Designing a nanobody against a YbjN domain-containing protein

The target is a YbjN domain-containing protein from Alphaproteobacteria: MKHTKVENLDIPYNPLDVIEDIIISNGWEFERDKNKNLHVEVGGNWCEYQLSFGYNEANNIIYISCALDIRISQQKHKEVFSLLAKINEKLTLGHFEVWLEDGWPIYRCSIPFTPNLQLCKKQIERISALTLEECDKFYPAFQFLAWGDKDANESIRNLMLETKGEV

The starting nanobody, numbered sequentially along its chain, is: QVQLQESGGGLVQPGGSLRLSCAASGSDLRFDIAGWYRQVPGKERELVATISSGGKTEFADSARGRFTISRGNAKNTVYLQMNNLKPEDTAVYYCWSLSLGEYVESTWGQGTQVTVSS

Folding the sequences together gives this model.
Amino acid sequence: MKHTKVENLDIPYNPLDVIEDIIISNGWEFERDKNKNLHVEVGGNWCEYQLSFGYNEANNIIYISCALDIRISQQKHKEVFSLLAKINEKLTLGHFEVWLEDGWPIYRCSIPFTPNLQLCKKQIERISALTLEECDKFYPAFQFLAWGDKDANESIRNLMLETKGEV
Amino acid sequence: QVQLQESGGGLVQPGGSLRLSCAASGSDLRFDIAGWYRQVPGKERELVATISSGGKTEFADSARGRFTISRGNAKNTVYLQMNNLKPEDTAVYYCWSLSLGEYVESTWGQGTQVTVSS
Repeated sequence: MKHTKVENLDIPYNPLDVIEDIIISNGWEFERDKNKNLHVEVGGNWCEYQLSFGYNEANNIIYISCALDIRISQQKHKEVFSLLAKINEKLTLGHFEVWLEDGWPIYRCSIPFTPNLQLCKKQIERISALTLEECDKFYPAFQFLAWGDKDANESIRNLMLETKGEV
Repeated sequence: QVQLQESGGGLVQPGGSLRLSCAASGSDLRFDIAGWYRQVPGKERELVATISSGGKTEFADSARGRFTISRGNAKNTVYLQMNNLKPEDTAVYYCWSLSLGEYVESTWGQGTQVTVSS
């Protein structure tokens, strides 16, 4: 039997169009920039997050970024590197980084996909929710470092009140 | 491919005002974090003001209350309005942006001189 497979269908596919549908279904306000990146404002526990989606067509990679609205002064940059190491070892997806010239913490996650397959909307929704959850979870650690006299260990200790039956 | 061009610098008397402009090409500043830094010879470049993509502004203590930062409507431009200028404000002022999306990129302008003297 000669076969026709959906996987063999060579239809151009921009995953950001699928992501836009998800954003619309969630009732989130969004805009596209001239490079077709998606920018979404989503309310969080600490601030209104700007969630950004980009697509690298050459490598078939979707980028998810979220900038925290905290600026960390240049005098604390060594402390922020130690904090980043401690935070990132606790993540299962993505990472936080701080750009030294401006001091803004940014969460980034890179997701490869197969162009000839449909992008799973539920997976994108899950990754977006995880992004916001990680930003909400770790926002106070950056806040403690930025505005307090706390070092990286102290900032993590003050944040991490895990209810696993300790103390 | 992002290029930033500053304008509006010059010589002004103490107490005077200047408006710096930063025009971008190759990017959409509406969605960037953008700002102004300044540098006095022999010192490190220091932050003056930033504006987030959502419009939240932050200022260095030396600028708060005297300077404002804004975006141009539908324009690829960021402005720094400097009022009540003091000799200590004399510096080269640099426009800066941070773009998010496919790439995270930091871009600097070439700088514009502001001189405050009698």

All structures and binding changes here are computed predictions, with nothing measured in the lab.

Is complex formation favoured or disfavoured by E102G? Binder E102, in CDR3, lies against target Y55, N56 and Y63 and hydrogen-bonds to N37, N56 and R108. Strongly favoured, the prediction says, and this becomes the working design. Glycine only grazes the target, but hydrogen bonds shift elsewhere, with new ones from binder G26 and T50 to target N35 and D102. Removing the side chain may let the nanobody settle better.

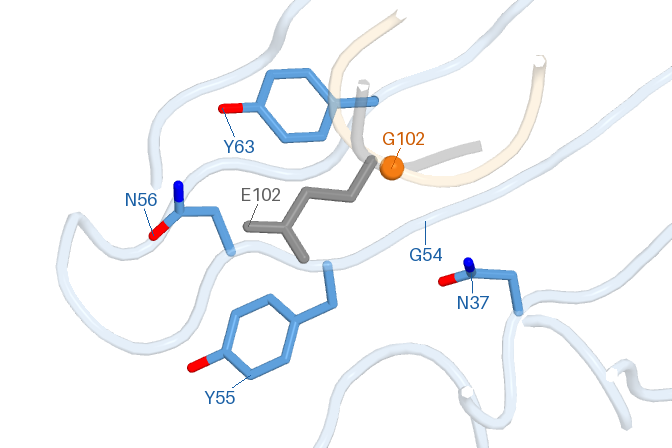
E102G is shown with the old residue gray, the new orange, and target N37, Y55, N56 and Y63 blue. The close-ups each come from a single predicted structure, whose polar contacts are dashed; the text follows the consensus of the predictions, so the two can differ.

Would R30A+F31P+T50P+G102Y hurt the binder's grip? Binder R30 forms a salt bridge with target E31, F31 meets target E31, D33 and H39, T50 hydrogen-bonds to target D102 and W104, and G102 grazes target Y63. Yes, predicted binding falls sharply, leaving no reliable pose. The prolines may distort the backbone, though no substitution is isolated.

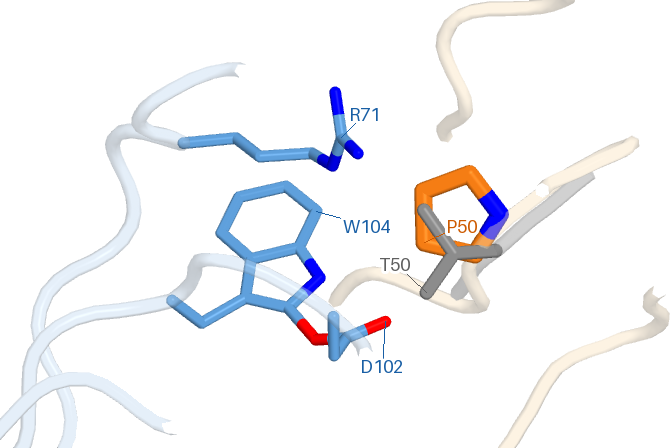
T50P is shown near target R71, D102 and W104.

What happens to binding with F31I+G54D+E58D+Y103E? Besides F31, this changes binder G54 near target Q50, E58 against target R71 and W104, and Y103 against target Y63. It likely goes far down. The nanobody moves to target K90, W147 and S155, perhaps because added negative charge suits the acidic original site poorly.

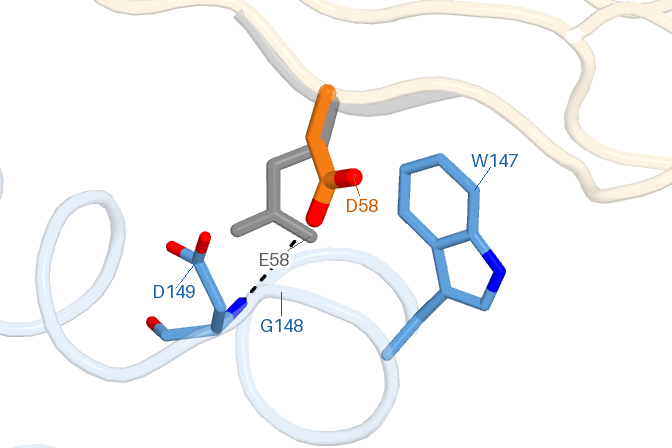
E58D is shown with target W147, G148 and D149.

Does S52R+L98G+Y103I+V104I favour or disfavour the complex? Binder S52 touches target W104, L98 target W99 and I106, Y103 target Y63, and V104 target W99 and R108. It is heavily disfavoured in the prediction, with no convincing placement. Stripping the leucine from a hydrophobic patch is one plausible cause.

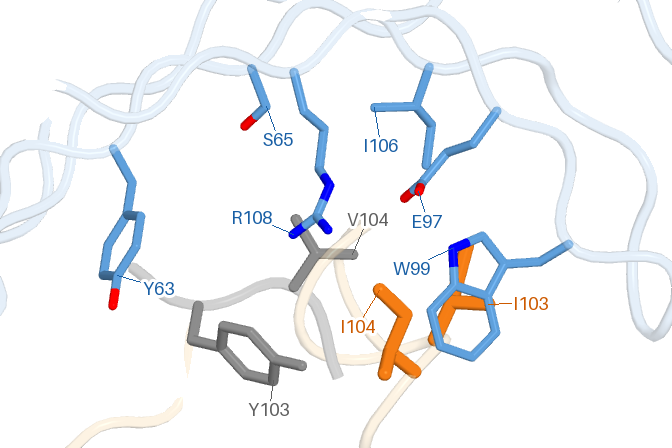
V104I and Y103I are shown with target Y63, W99 and R108.

Would L100F loosen the hold? Binder L100 rests on target I106, and its backbone hydrogen-bonds to target S65. Yes, binding is expected to weaken. The ring reaches target A67 and I106, but that backbone bond goes, as do both hydrogen bonds from binder T50. Fitting the ring here seems to shift the surrounding interface.

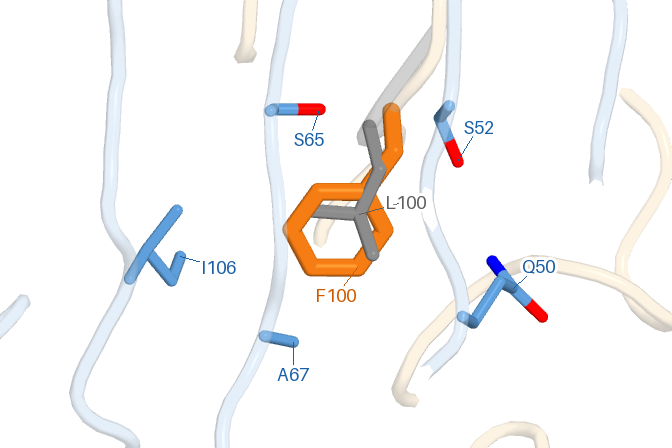
L100F is shown with target S65, A67 and I106.

Where does binding go with F31L+S52T+L100R+G102Y? The old residues meet target H39, W104, I106 and Y63, respectively. It likely plunges, and no dependable pose emerges. Arginine may be costly to bury beside target I106, although the other substitutions could contribute.

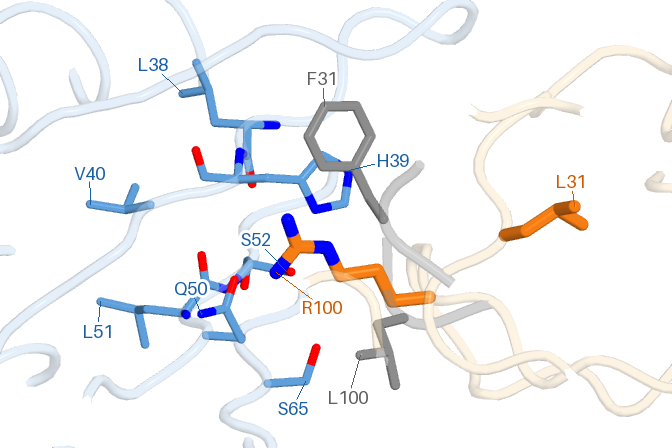
L100R and F31L are shown with target H39, Q50, S52 and S65.

Is the complex helped or hindered by S27K+L100I+G101E+S106L? Binder S27 brushes target K34 and N35, L100 meets target I106, G101 skims target N37, H39 and S52, and S106 touches target W99. Greatly hindered, as modelled. The nanobody relocates to target K137, F138, L159 and M160. Possibly glutamate cannot fit where glycine sat.

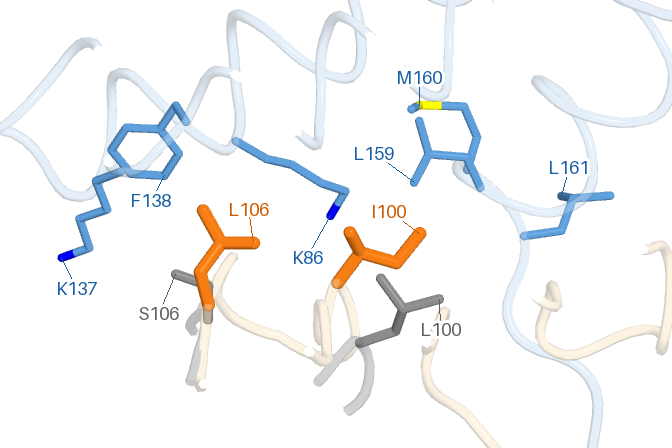
L100I and S106L are shown with target K137, F138, L159 and M160.

Would I33F hurt the grip? Binder I33, in CDR1, nestles against target D102, W104 and I106. Yes, predicted binding weakens drastically, and the placement becomes uncertain. With its present neighbours, the larger ring apparently cannot be accommodated.

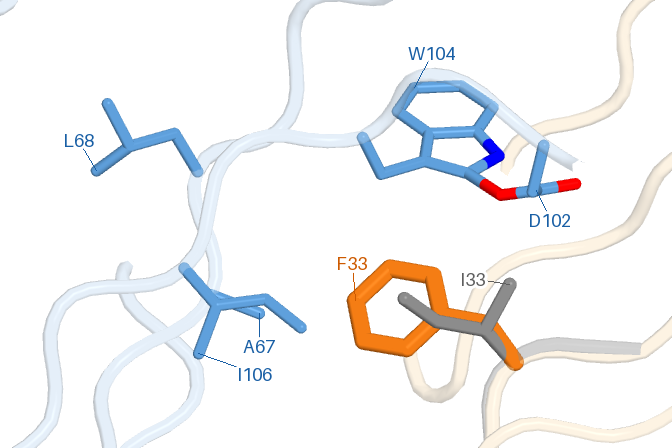
I33F is shown with target A67, D102, W104 and I106.

What happens with I33A+S53P+G102E+V104I? Binder I33 touches target D102, W104 and I106, S53 target Q50, G102 faintly target Y63, and V104 target W99 and R108. Binding likely goes down. Alanine keeps only target W104. The restored glutamate regains target N56, while the hydrogen bonds gained with E102G disappear, suggesting that the earlier adjustment is undone.

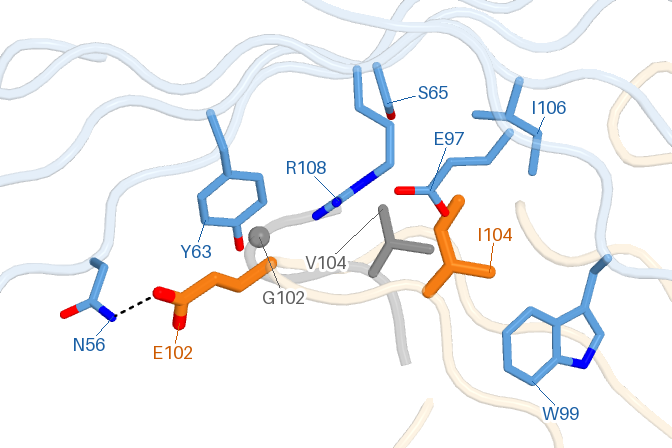
V104I and G102E are shown with target N56, Y63, W99 and R108.

Is association favoured or disfavoured by T50Y+S53T+L100Y+G102Y? These binder positions face target D102, Q50, I106 and Y63, in that order. Strongly disfavoured, by prediction, with no trustworthy pose. Three new tyrosines probably overcrowd the interface.

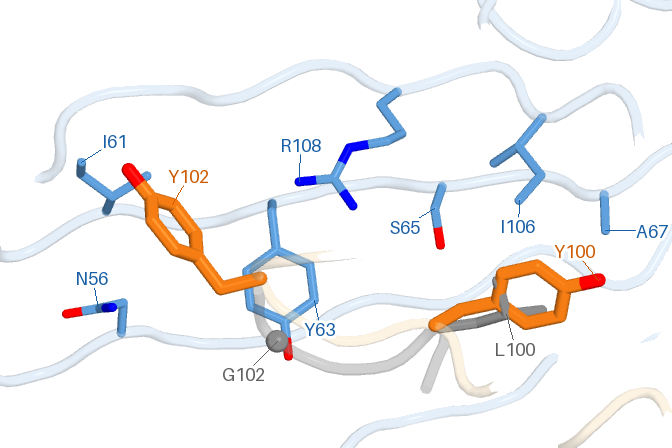
L100Y and G102Y are shown with target Y63, S65, I106 and R108.

Would T50I+S53V+L100K+G102H, replacing the same residues with the same contacts, weaken the hold? Yes, modelled binding drops steeply, and again no clear pose forms. Isoleucine lacks threonine's hydrogen-bonding hydroxyl and lysine brings charge to a hydrophobic contact, so either could be responsible.

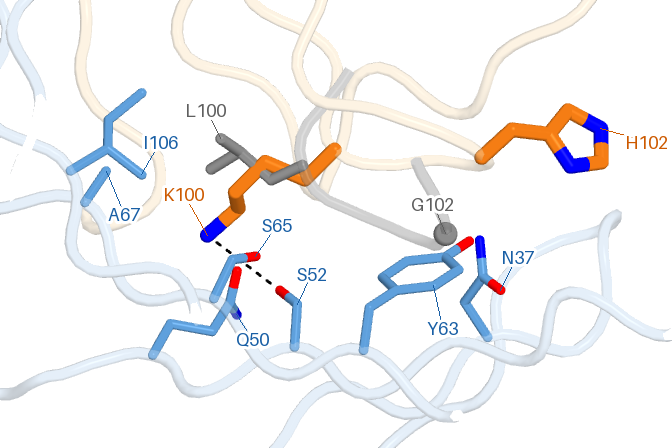
L100K and G102H are shown with target N37, Y63, A67 and I106.

What does F31N do to binding? The binder's ring lies across target E31, D33 and H39. Binding likely falls a long way, and the nanobody has no settled position. Although these target residues are polar, they appear to need a broad face to lie against, which a small amide cannot supply.

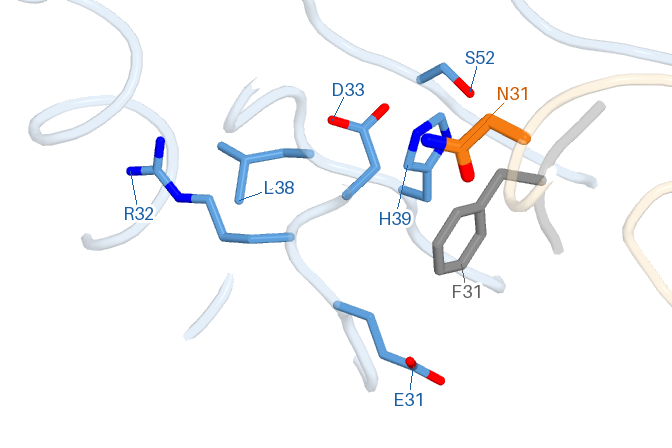
F31N is shown with target E31, D33 and H39.

Does L100V, shortening the leucine on target I106, favour or disfavour the complex? It is strongly disfavoured in the prediction. Valine keeps the backbone bond to target S65 but loses I106, and binder T50 loses both hydrogen bonds. Hydrophobic character without enough reach seems insufficient.

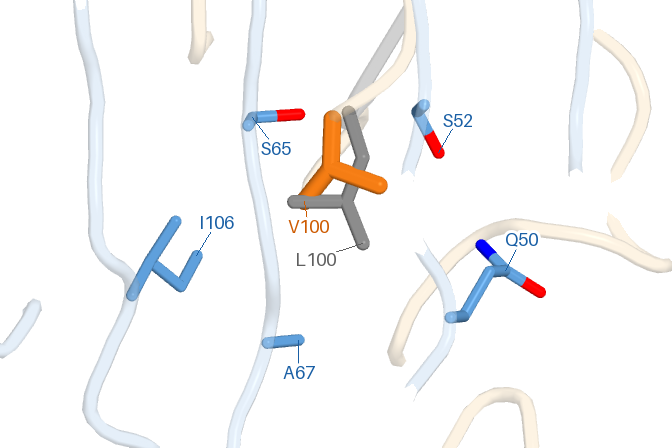
L100V is shown with target S65, A67 and I106.

Would G26T+F31H+S52V+L98Y hurt the grip? The backbone of binder G26 bonds to target N35, while the others touch target H39, W104 and W99, respectively. Yes, a severe loss is predicted, without a credible pose. Replacing F31 is a reasonable suspect, given F31N, but the blame cannot be divided.

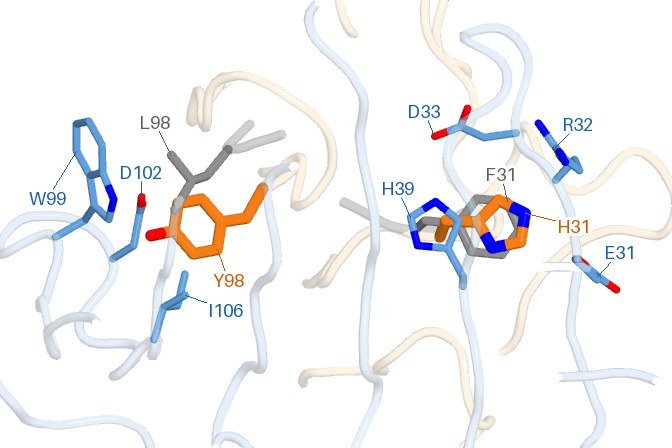
F31H and L98Y are shown with target D33, H39, W99 and I106.

What happens to binding with I33F+S53P+T57I+L100F? Binder I33 and L100 share target I106, S53 touches target Q50, and T57 has no lasting contact. It likely goes up, and this mutant becomes the working design. F33 keeps the isoleucine's contacts and adds target A67, while F100 spreads over target Q50, S52, S65, C66, A67 and I106. P53 still meets target Q50, and I57 finds no steady partner. Each phenylalanine was unfavourable alone, so the rings may fit only together, or the CDR2 substitutions may help make room for them.

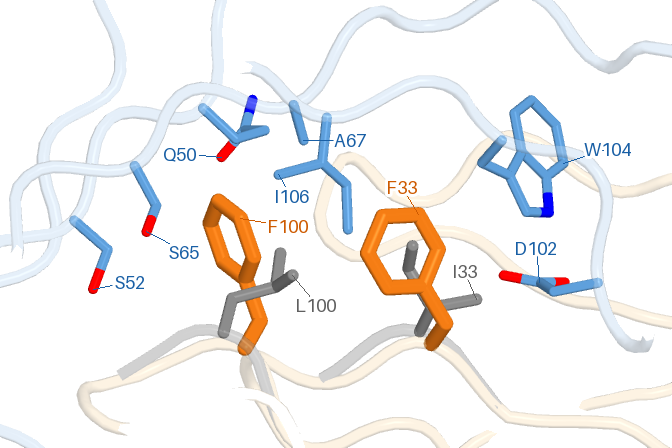
L100F and I33F are shown with target Q50, S65, A67, W104 and I106.

Is complex formation favoured or disfavoured by F100S, which replaces the ring spanning target Q50, A67 and I106? Disfavoured, as computed. Serine makes only a backbone hydrogen bond to target S65, which probably cannot repay the lost packing.

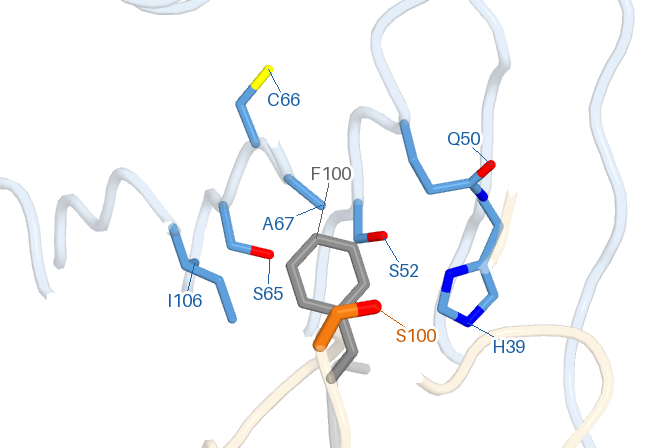
F100S is shown with target Q50, S65, C66, A67 and I106.

Would Y103W weaken the hold? Binder Y103 leans on target Y63. No, predicted binding holds about steady, and the working design keeps tyrosine. Tryptophan touches the same residue, so its extra surface seems to add little.

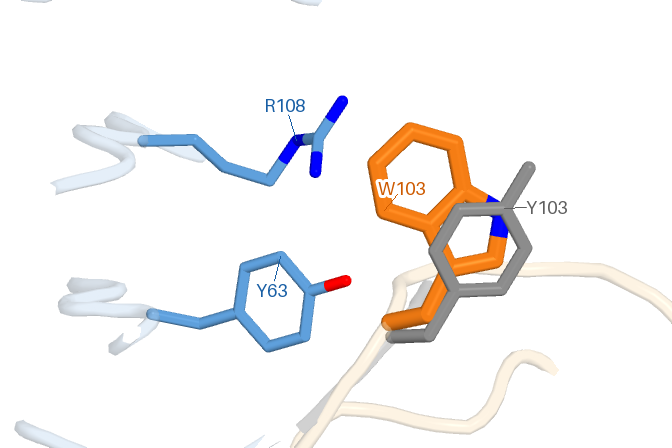
Y103W is shown with target Y63 and R108.

How does binding respond to D28I? Binder D28, in CDR1, touches target D33 and K34 and hydrogen-bonds to the K34 backbone. It likely goes far down, with no reliable pose. An isoleucine side chain cannot make that bond, which may anchor the loop.

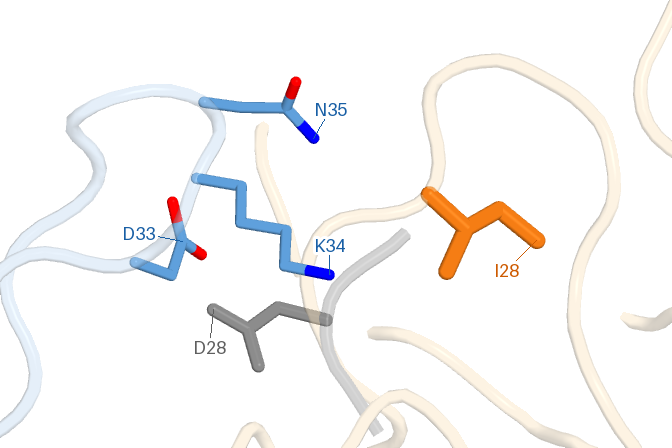
D28I is shown with target D33, K34 and N35.

The best design overall carries I33F+S53P+T57I+L100F+E102G and is predicted to bind far better than the start, with moderate confidence in its interface: QVQLQESGGGLVQPGGSLRLSCAASGSDLRFDFAGWYRQVPGKERELVATISPGGKIEFADSARGRFTISRGNAKNTVYLQMNNLKPEDTAVYYCWSLSFGGYVESTWGQGTQVTVSS

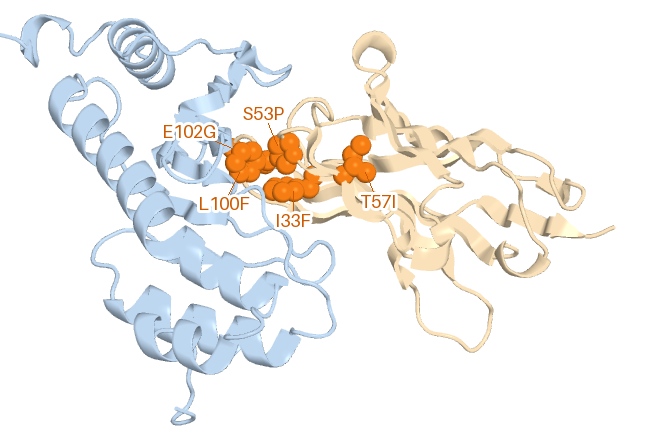
The final complex is shown with the target pale blue, the binder pale orange and the changed side chains as orange spheres.

What, then, does this target want? The predictions favour hydrophobic cover over its strand residues A67, W104 and I106, supplied by phenylalanines at binder positions 33 and 100, introduced together and alongside P53 and I57. They also favour glycine at 102, phenylalanine at 31 against target H39, and aspartate at 28 beside target K34. Binder position 103 accepts tyrosine or tryptophan. Binder T50 bonding to target D102, and L98 and V104 covering target W99, look worth keeping, though none is tested alone.

The predictions discourage short side chains at binder position 100, a small polar residue at 31, a hydrophobic replacement at 28 and glutamate at 102. Charge at 100 and rings at 102 also look unpromising, but that evidence comes only from mutants with several substitutions.